# Tuning a helical minibinder against Cu-Zn superoxide dismutase

The target is a Cu-Zn superoxide dismutase from the yeast family Saccharomycetaceae, and the starting design is a 72-residue minibinder.

Target sequence: MVSAVAYLNGTYNVSGIVHLTQYTEDSPTNITWYLEGNTPNALRGFHIHEFGNTSNHCMAAGGHYNPFKMNHGAPNATVRHVGDLGNVQTDSYGIAEGFILDDEIKLFGANSVLGRTLVIHSGTDDLGLGNNPESLINGNSGPRAACGIINIL

Starting binder: DRKKDIFNRLLAFAIRFLEANGIDLSGYDFSSVKSVKELAELLKTIAEDSDPEQKAVIAIFLELLERRLARD

Every structure and every effect on binding here is computed, not measured.

The binder lays helices 1 and 3 across a β-sheet of the target. On helix 1, R2, D5 and I6 gather around target Y93, while R9 forms salt bridges with target D91 and E97. Binder L10 and F13 rest on target Y34, and binder F17 and N21 reach target H19. Helix 3 sets V57, I60, F61 and L64 against a hydrophobic patch made of target V5, Y7, I17 and L153, then pairs R68 and R71 with target E36.

Each variant is made from the best design so far, the incumbent, and compared with it. Mutations always refer to the binder.

## 1. F17V and R67K

Binder F17 lies against target V5 and H19, and binder R67 against target Y7. With both mutated, computed binding goes up, and this becomes the incumbent. The valine keeps only the H19 contact, the lysine hydrogen-bonds to target N9, and binder F13 spreads onto target T32 and W33. Less bulk at 17 may let helix 1 settle, though either mutation could be responsible.

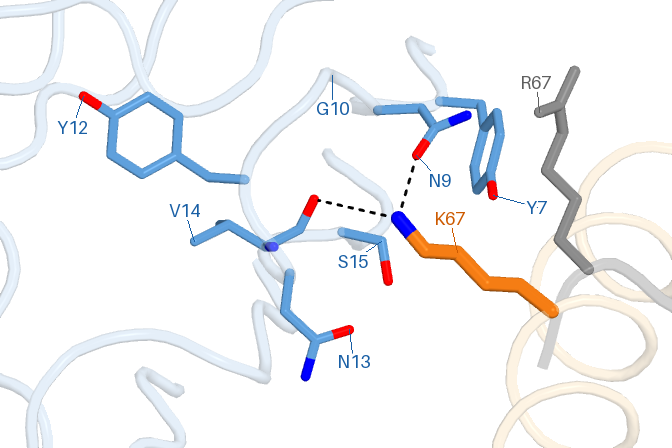
R67K near target Y7, N9 and S15, with the old side chain gray, the new one orange and target residues blue. Each close-up shows one of several predicted models, with close polar atoms joined by dashes; only those that persist from model to model count as bonds in the text.

## 2. F13Y and N21R

Binder F13 covers target I17, T32, W33 and Y34, while binder N21 hydrogen-bonds to target S3 and H19. The variant is a poorer predicted binder. The tyrosine keeps the ring's contacts and adds hydrogen bonding to T32, but the arginine leaves its predecessor's partners for target L153. That loss may outweigh anything the hydroxyl offers.

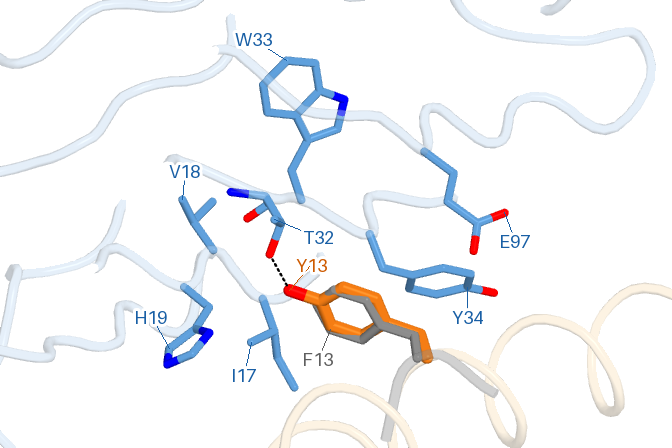
F13Y among target I17, T32, W33 and Y34.

## 3. R2V, R9F and E63L

Binder R2 leans on target Y93, R9 pairs with target D91 and E97, and E63 touches target Y7. The predicted effect is strongly negative. No reliable pose emerges, so there are no new contacts to read. Removing the positive charge beside the target's acids is a plausible cause, but it is not tested alone.

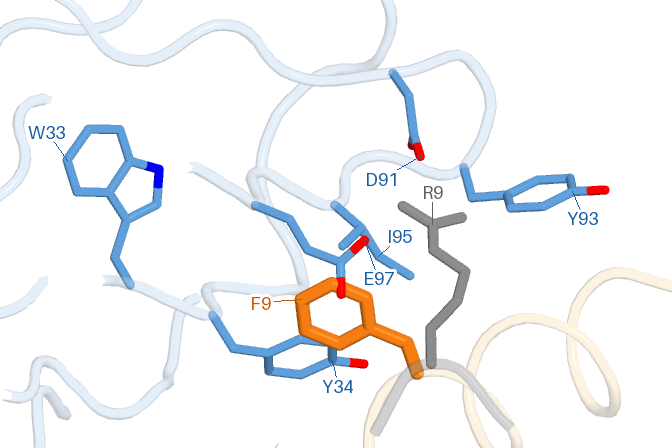
R9F laid onto the earlier design's pose, near target D91, I95 and E97.

## 4. V57D

Binder V57, on helix 3, sits against target L153. Computed binding drops sharply with this single mutation, and the model cannot place the binder with confidence. A carboxylate is probably costly here because it must shed water beside a leucine that offers nothing in return.

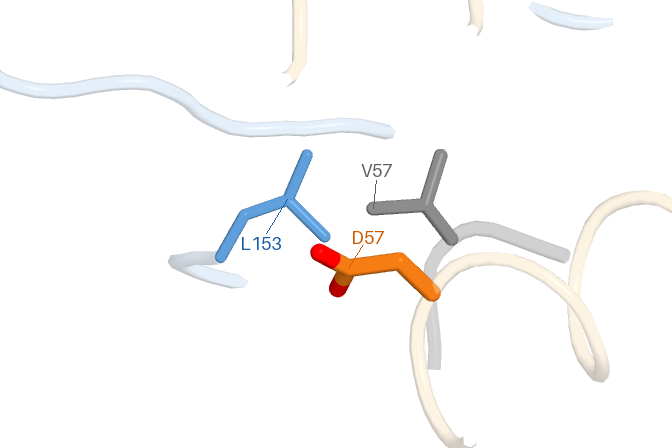
V57D laid onto the earlier design's pose, beside target L153.

## 5. R9Y and F13I

These mutations replace the arginine paired with target D91 and E97 and the ring lying over target I17 and Y34. By the model, the variant is far less likely to bind. It finds no dependable pose. Losing both charge pairing and broad aromatic packing may unseat helix 1.

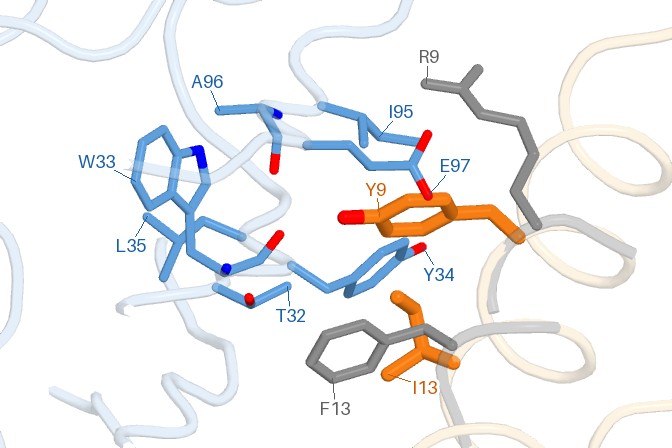
R9Y and F13I laid onto the earlier design's pose, near target T32, Y34 and E97.

## 6. R2L, E63W and K67L

Binder R2 touches target Y93, E63 touches target Y7, and K67 meets target N9 and S15. Computed binding goes down. L2 and W63 keep the old partners, but L67 has no lasting contact, and binder L64 slips off target Y7. The lost hydrogen bond to N9 may contribute, as may crowding by the tryptophan.

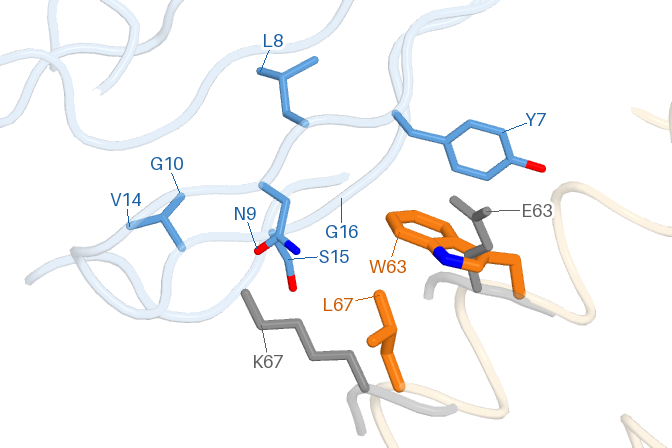
E63W and K67L beside target Y7, N9 and S15.

## 7. D5E, R9K and F13L

Binder D5 only grazes target Y93 at this stage, R9 holds target D91 and E97, and F13 spans the sheet around target T32. Predicted binding is essentially unchanged, so the incumbent stays. The lysine keeps the D91 salt bridge, the glutamate sits near that same negative charge, and the leucine reaches only target Y34. The pose shifts, bringing binder R16 onto target T32 and F99, which may offset the losses.

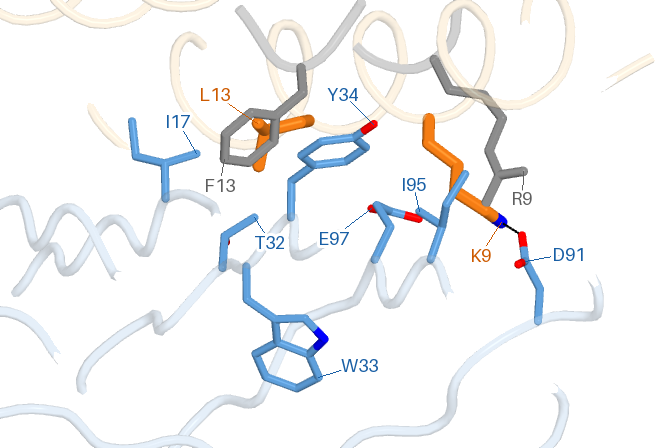
R9K and F13L near target Y34, D91 and E97.

## 8. R2L and N21L

Binder R2 rests on target Y93, and N21 hydrogen-bonds to target S3 and H19. The predicted effect is negative. L2 still meets Y93, whereas L21 merely brushes target L153. As in variant 2, the missing hydrogen bonds at position 21 are the likelier cause.

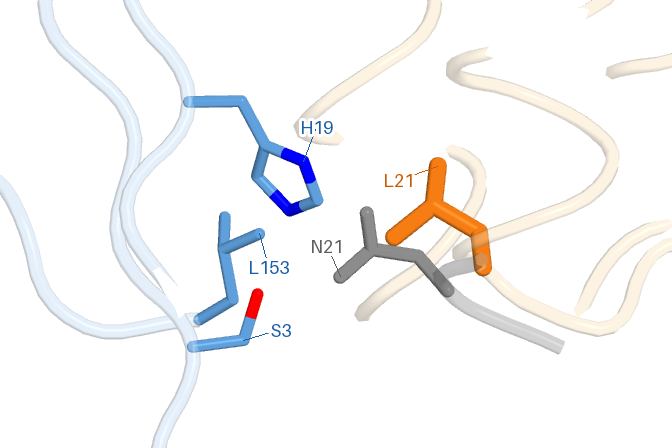
N21L with target S3, H19 and L153.

## 9. I6S and E53D

Binder I6 nestles against target Y93 and I95, while binder E53 has no stable partner. Computed binding stays about level, and neither mutation is kept. The serine hydrogen-bonds to target Y34, perhaps making up for the lost hydrophobic packing. The aspartate remains unengaged.

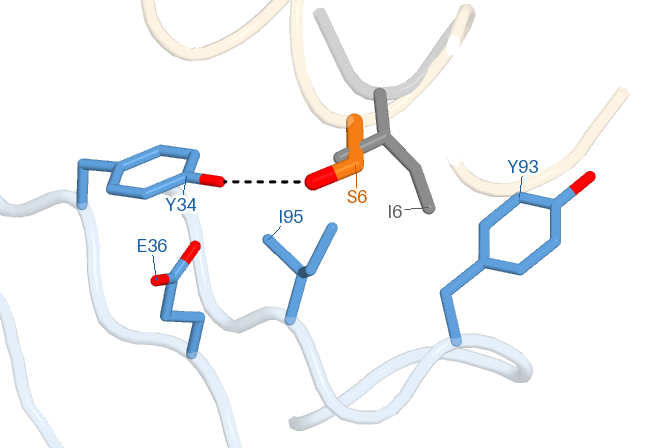
I6S near target Y34, Y93 and I95.

## 10. N21S

The asparagine that hydrogen-bonds to target S3 and H19 is shortened to serine. This is a better predicted binder and becomes the incumbent. The serine keeps the H19 bond, and the pose shifts: binder D5 hydrogen-bonds to target Y93 and binder R9 closes onto target D91, while helix 3 gives up some packing. A smaller polar residue seems to let helix 1 seat more favorably.

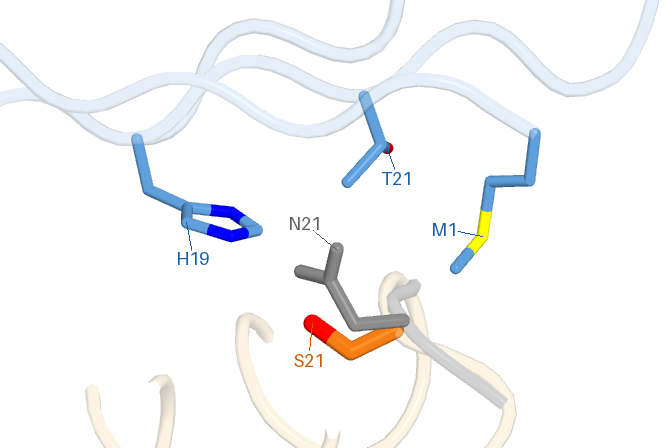
N21S near target H19 and T21, with the old binder laid onto the new pose.

## 11. L10T and A20Y

Binder L10 lies on target Y34, and A20 makes a backbone hydrogen bond with target Y23. The model makes this variant less likely to bind. The threonine hydrogen-bonds to Y34, and the new tyrosine rests on target H19 and T21. However, the pose moves and binder R16 loses its salt bridge to target E97. Either added bulk at 20 or reduced hydrophobic surface at 10 could be the cost.

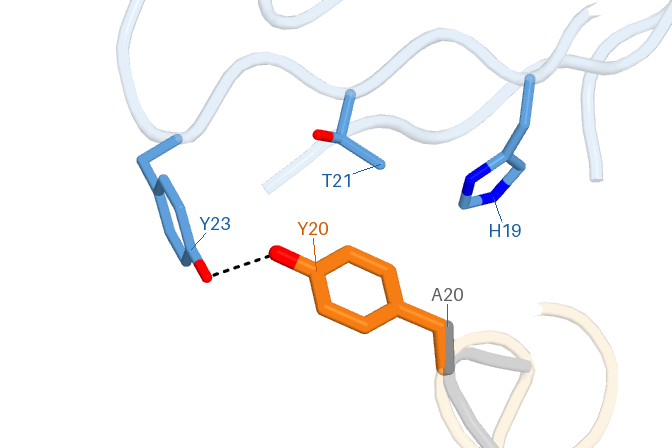
A20Y near target H19, T21 and Y23, with the old binder laid onto the new pose.

## 12. D1E, E63H and R71Q

Binder D1 and E63 only skim target Y93 and Y7 respectively, whereas binder R71 forms a salt bridge with target E36. Computed binding falls. E1 has no settled contact, H63 lies on target Y7, and Q71 hydrogen-bonds to target N13. That neutral bond may be a poor exchange for an ion pair, and the shifted pose also takes binder D5 off target Y93.

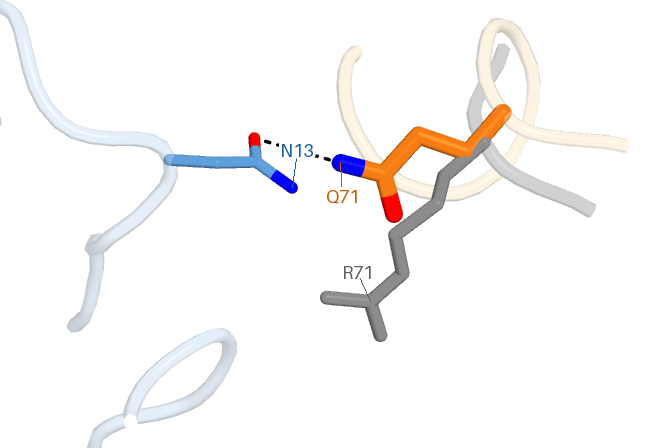
R71Q beside target N13, with the old binder laid onto the new pose.

## 13. L64K

Binder L64 sits on target I17. Lysine here gives a poorer predicted binder, even though it still touches I17 and adds a hydrogen bond to target S15 and a salt bridge to target E36. Partly burying a charge may cost more than these repay. The pose also shifts, again separating binder D5 from target Y93.

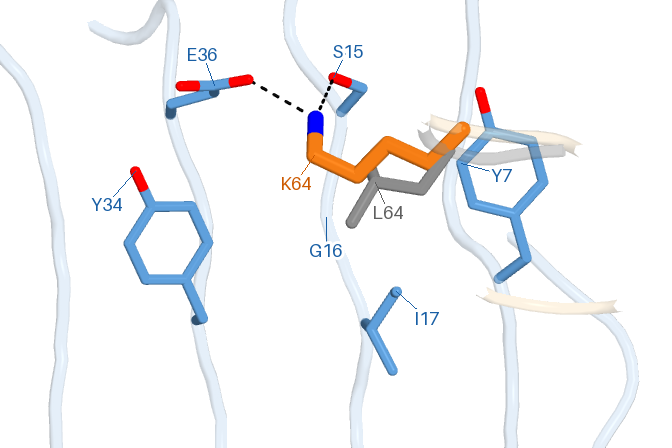
L64K among target S15, I17 and E36, with the old binder laid onto the new pose.

## 14. I6F and I60L

Binder I6 touches target Y93 and I95, and I60 fits among target V5, Y7, I17 and L153. Together the mutations have a negative predicted effect. In a shifted pose, the phenylalanine trades Y93 for target Y34 and E36, while the leucine keeps only V5 and Y7. Both sites remain hydrophobic, so shape is the likely problem.

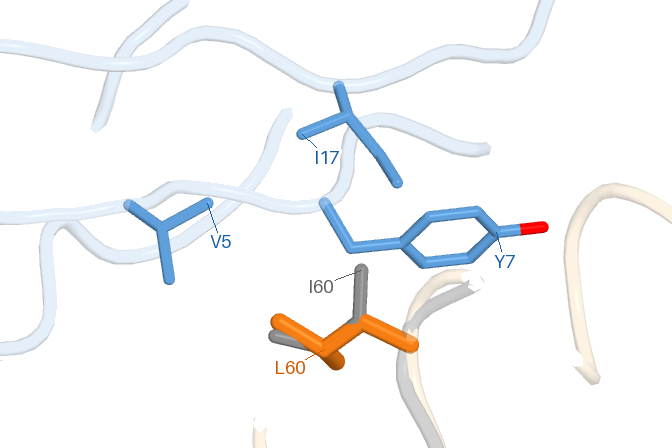
I60L over target V5, Y7 and I17, with the old binder laid onto the new pose.

## 15. I6V and S21L

Binder I6 lies against target Y93 and I95, and S21 hydrogen-bonds to target H19. Computed binding declines. The valine keeps the same partners, but the leucine turns to target L153 and the pose moves. This fits the earlier hints that position 21 should hold its bond to H19.

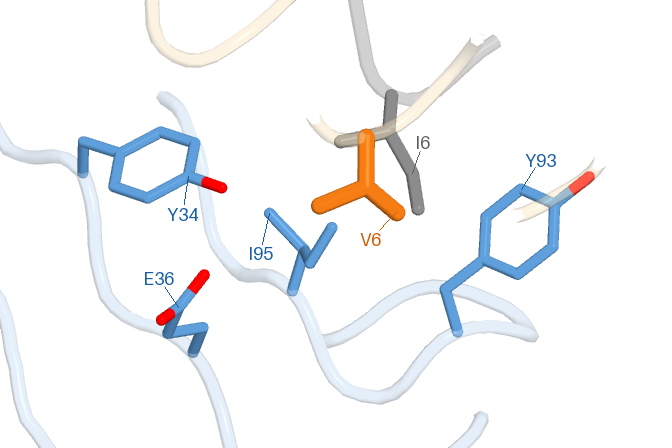
I6V beside target Y93 and I95.

## 16. R9K and E53G

Binder R9 pairs with target D91 and E97 and lies along target I95; binder E53 hardly reaches target M1. By the model, this variant is more likely to bind, and it takes over as incumbent. The lysine keeps the packing but forms a salt bridge only with D91, and the glycine has no regular contact. The contacts do not explain the gain.

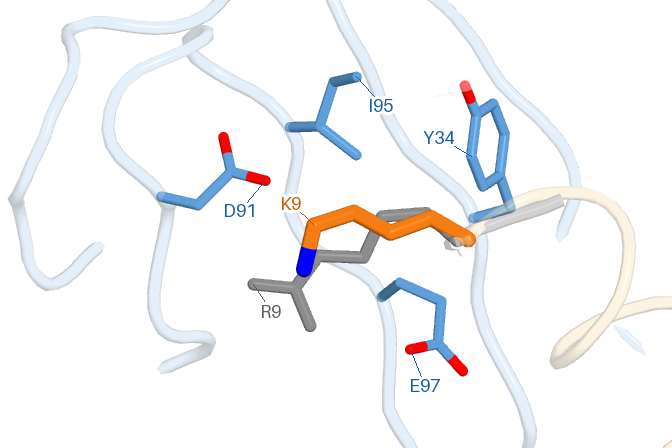
R9K with target D91, I95 and E97.

## 17. L10F and S32K

Binder L10 rests on target Y34, while binder S32 is in a loop with no sustained target contact. The predicted effect is positive, and both mutations carry forward. The phenylalanine stays on Y34, and K32 remains free of the target. Ring-against-ring packing is the natural explanation, though the added charge could also contribute.

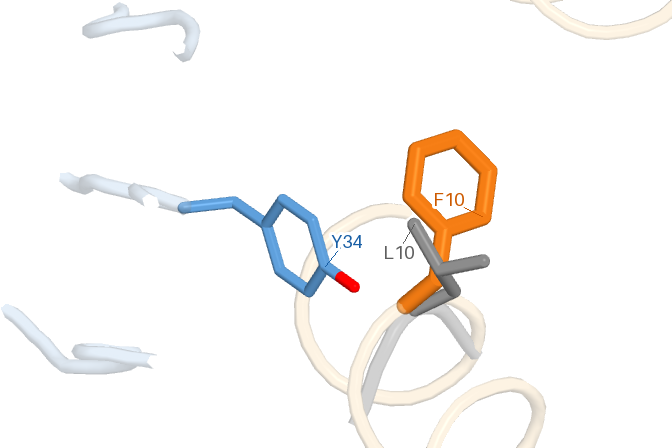
L10F against target Y34.

## 18. K9R, D51T and A56L

Binder K9 pairs with target D91 and touches target Y93; binder D51 and A56 have no consistent partners. Computed binding rises, giving a new incumbent. The arginine regains the salt bridge to target E97, T51 stays unengaged, and L56 reaches target V5 and N151. As the pose adjusts, binder V57 also meets target V5. The wider hydrophobic footprint may explain the gain, but no mutation is isolated.

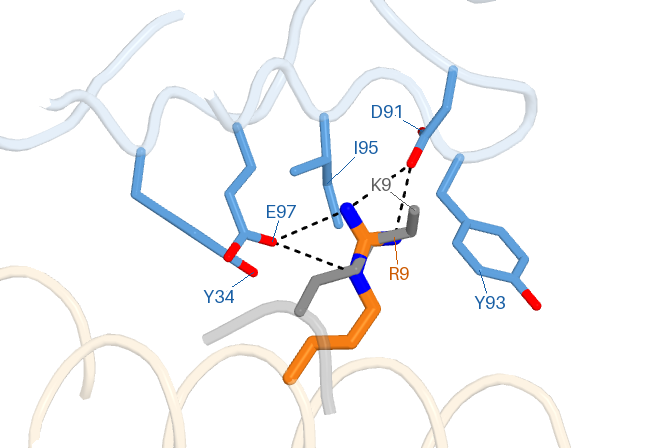
K9R among target D91, Y93, I95 and E97.

## What this target wants

The best design is variant 18, a far better predicted binder than the start, with a confidently modelled interface. It carries L10F, F17V, N21S, S32K, D51T, E53G, A56L and R67K.

Final binder: DRKKDIFNRFLAFAIRVLEASGIDLSGYDFSKVKSVKELAELLKTIAEDSTPGQKLVIAIFLELLEKRLARD

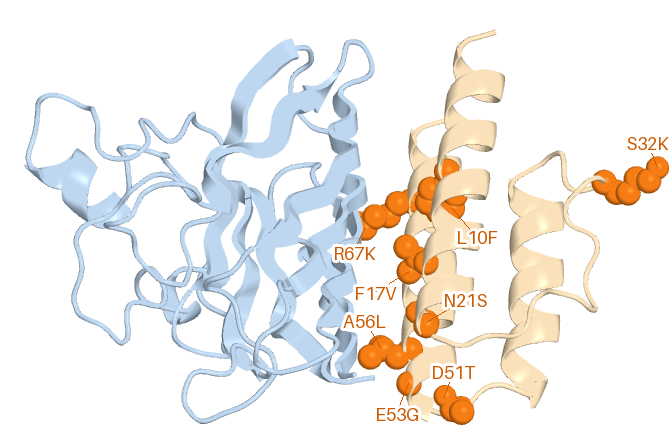
The whole final complex, with the target pale blue, the binder pale orange and side chains that differ from the start as orange spheres.

On helix 1, the predictions favor arginine or lysine at position 9, facing target D91 and E97. They favor phenylalanines at 10 and 13 around target Y34, although leucine at 13 is tolerated in one combination. Near target H19, valine suits position 17, and a small hydrogen-bonding residue suits 21.

On helix 3, they favor aliphatic side chains at 56, 57, 60 and 64 over target V5, Y7, I17 and L153. Beyond that patch, the best design places lysine at 67 beside target N9, and arginines at 68 and 71 beside target E36.

The clearest things to avoid, each tested alone, are aspartate at 57 and lysine at 64, which put charge into the hydrophobic patch. Combined mutations also argue against aromatics at 9, leucine or arginine at 21, and removing the positive charge at 67 or 71. An extra hydrogen bond or salt bridge does not guarantee better computed binding, so judge each by what the rest of the interface gives up.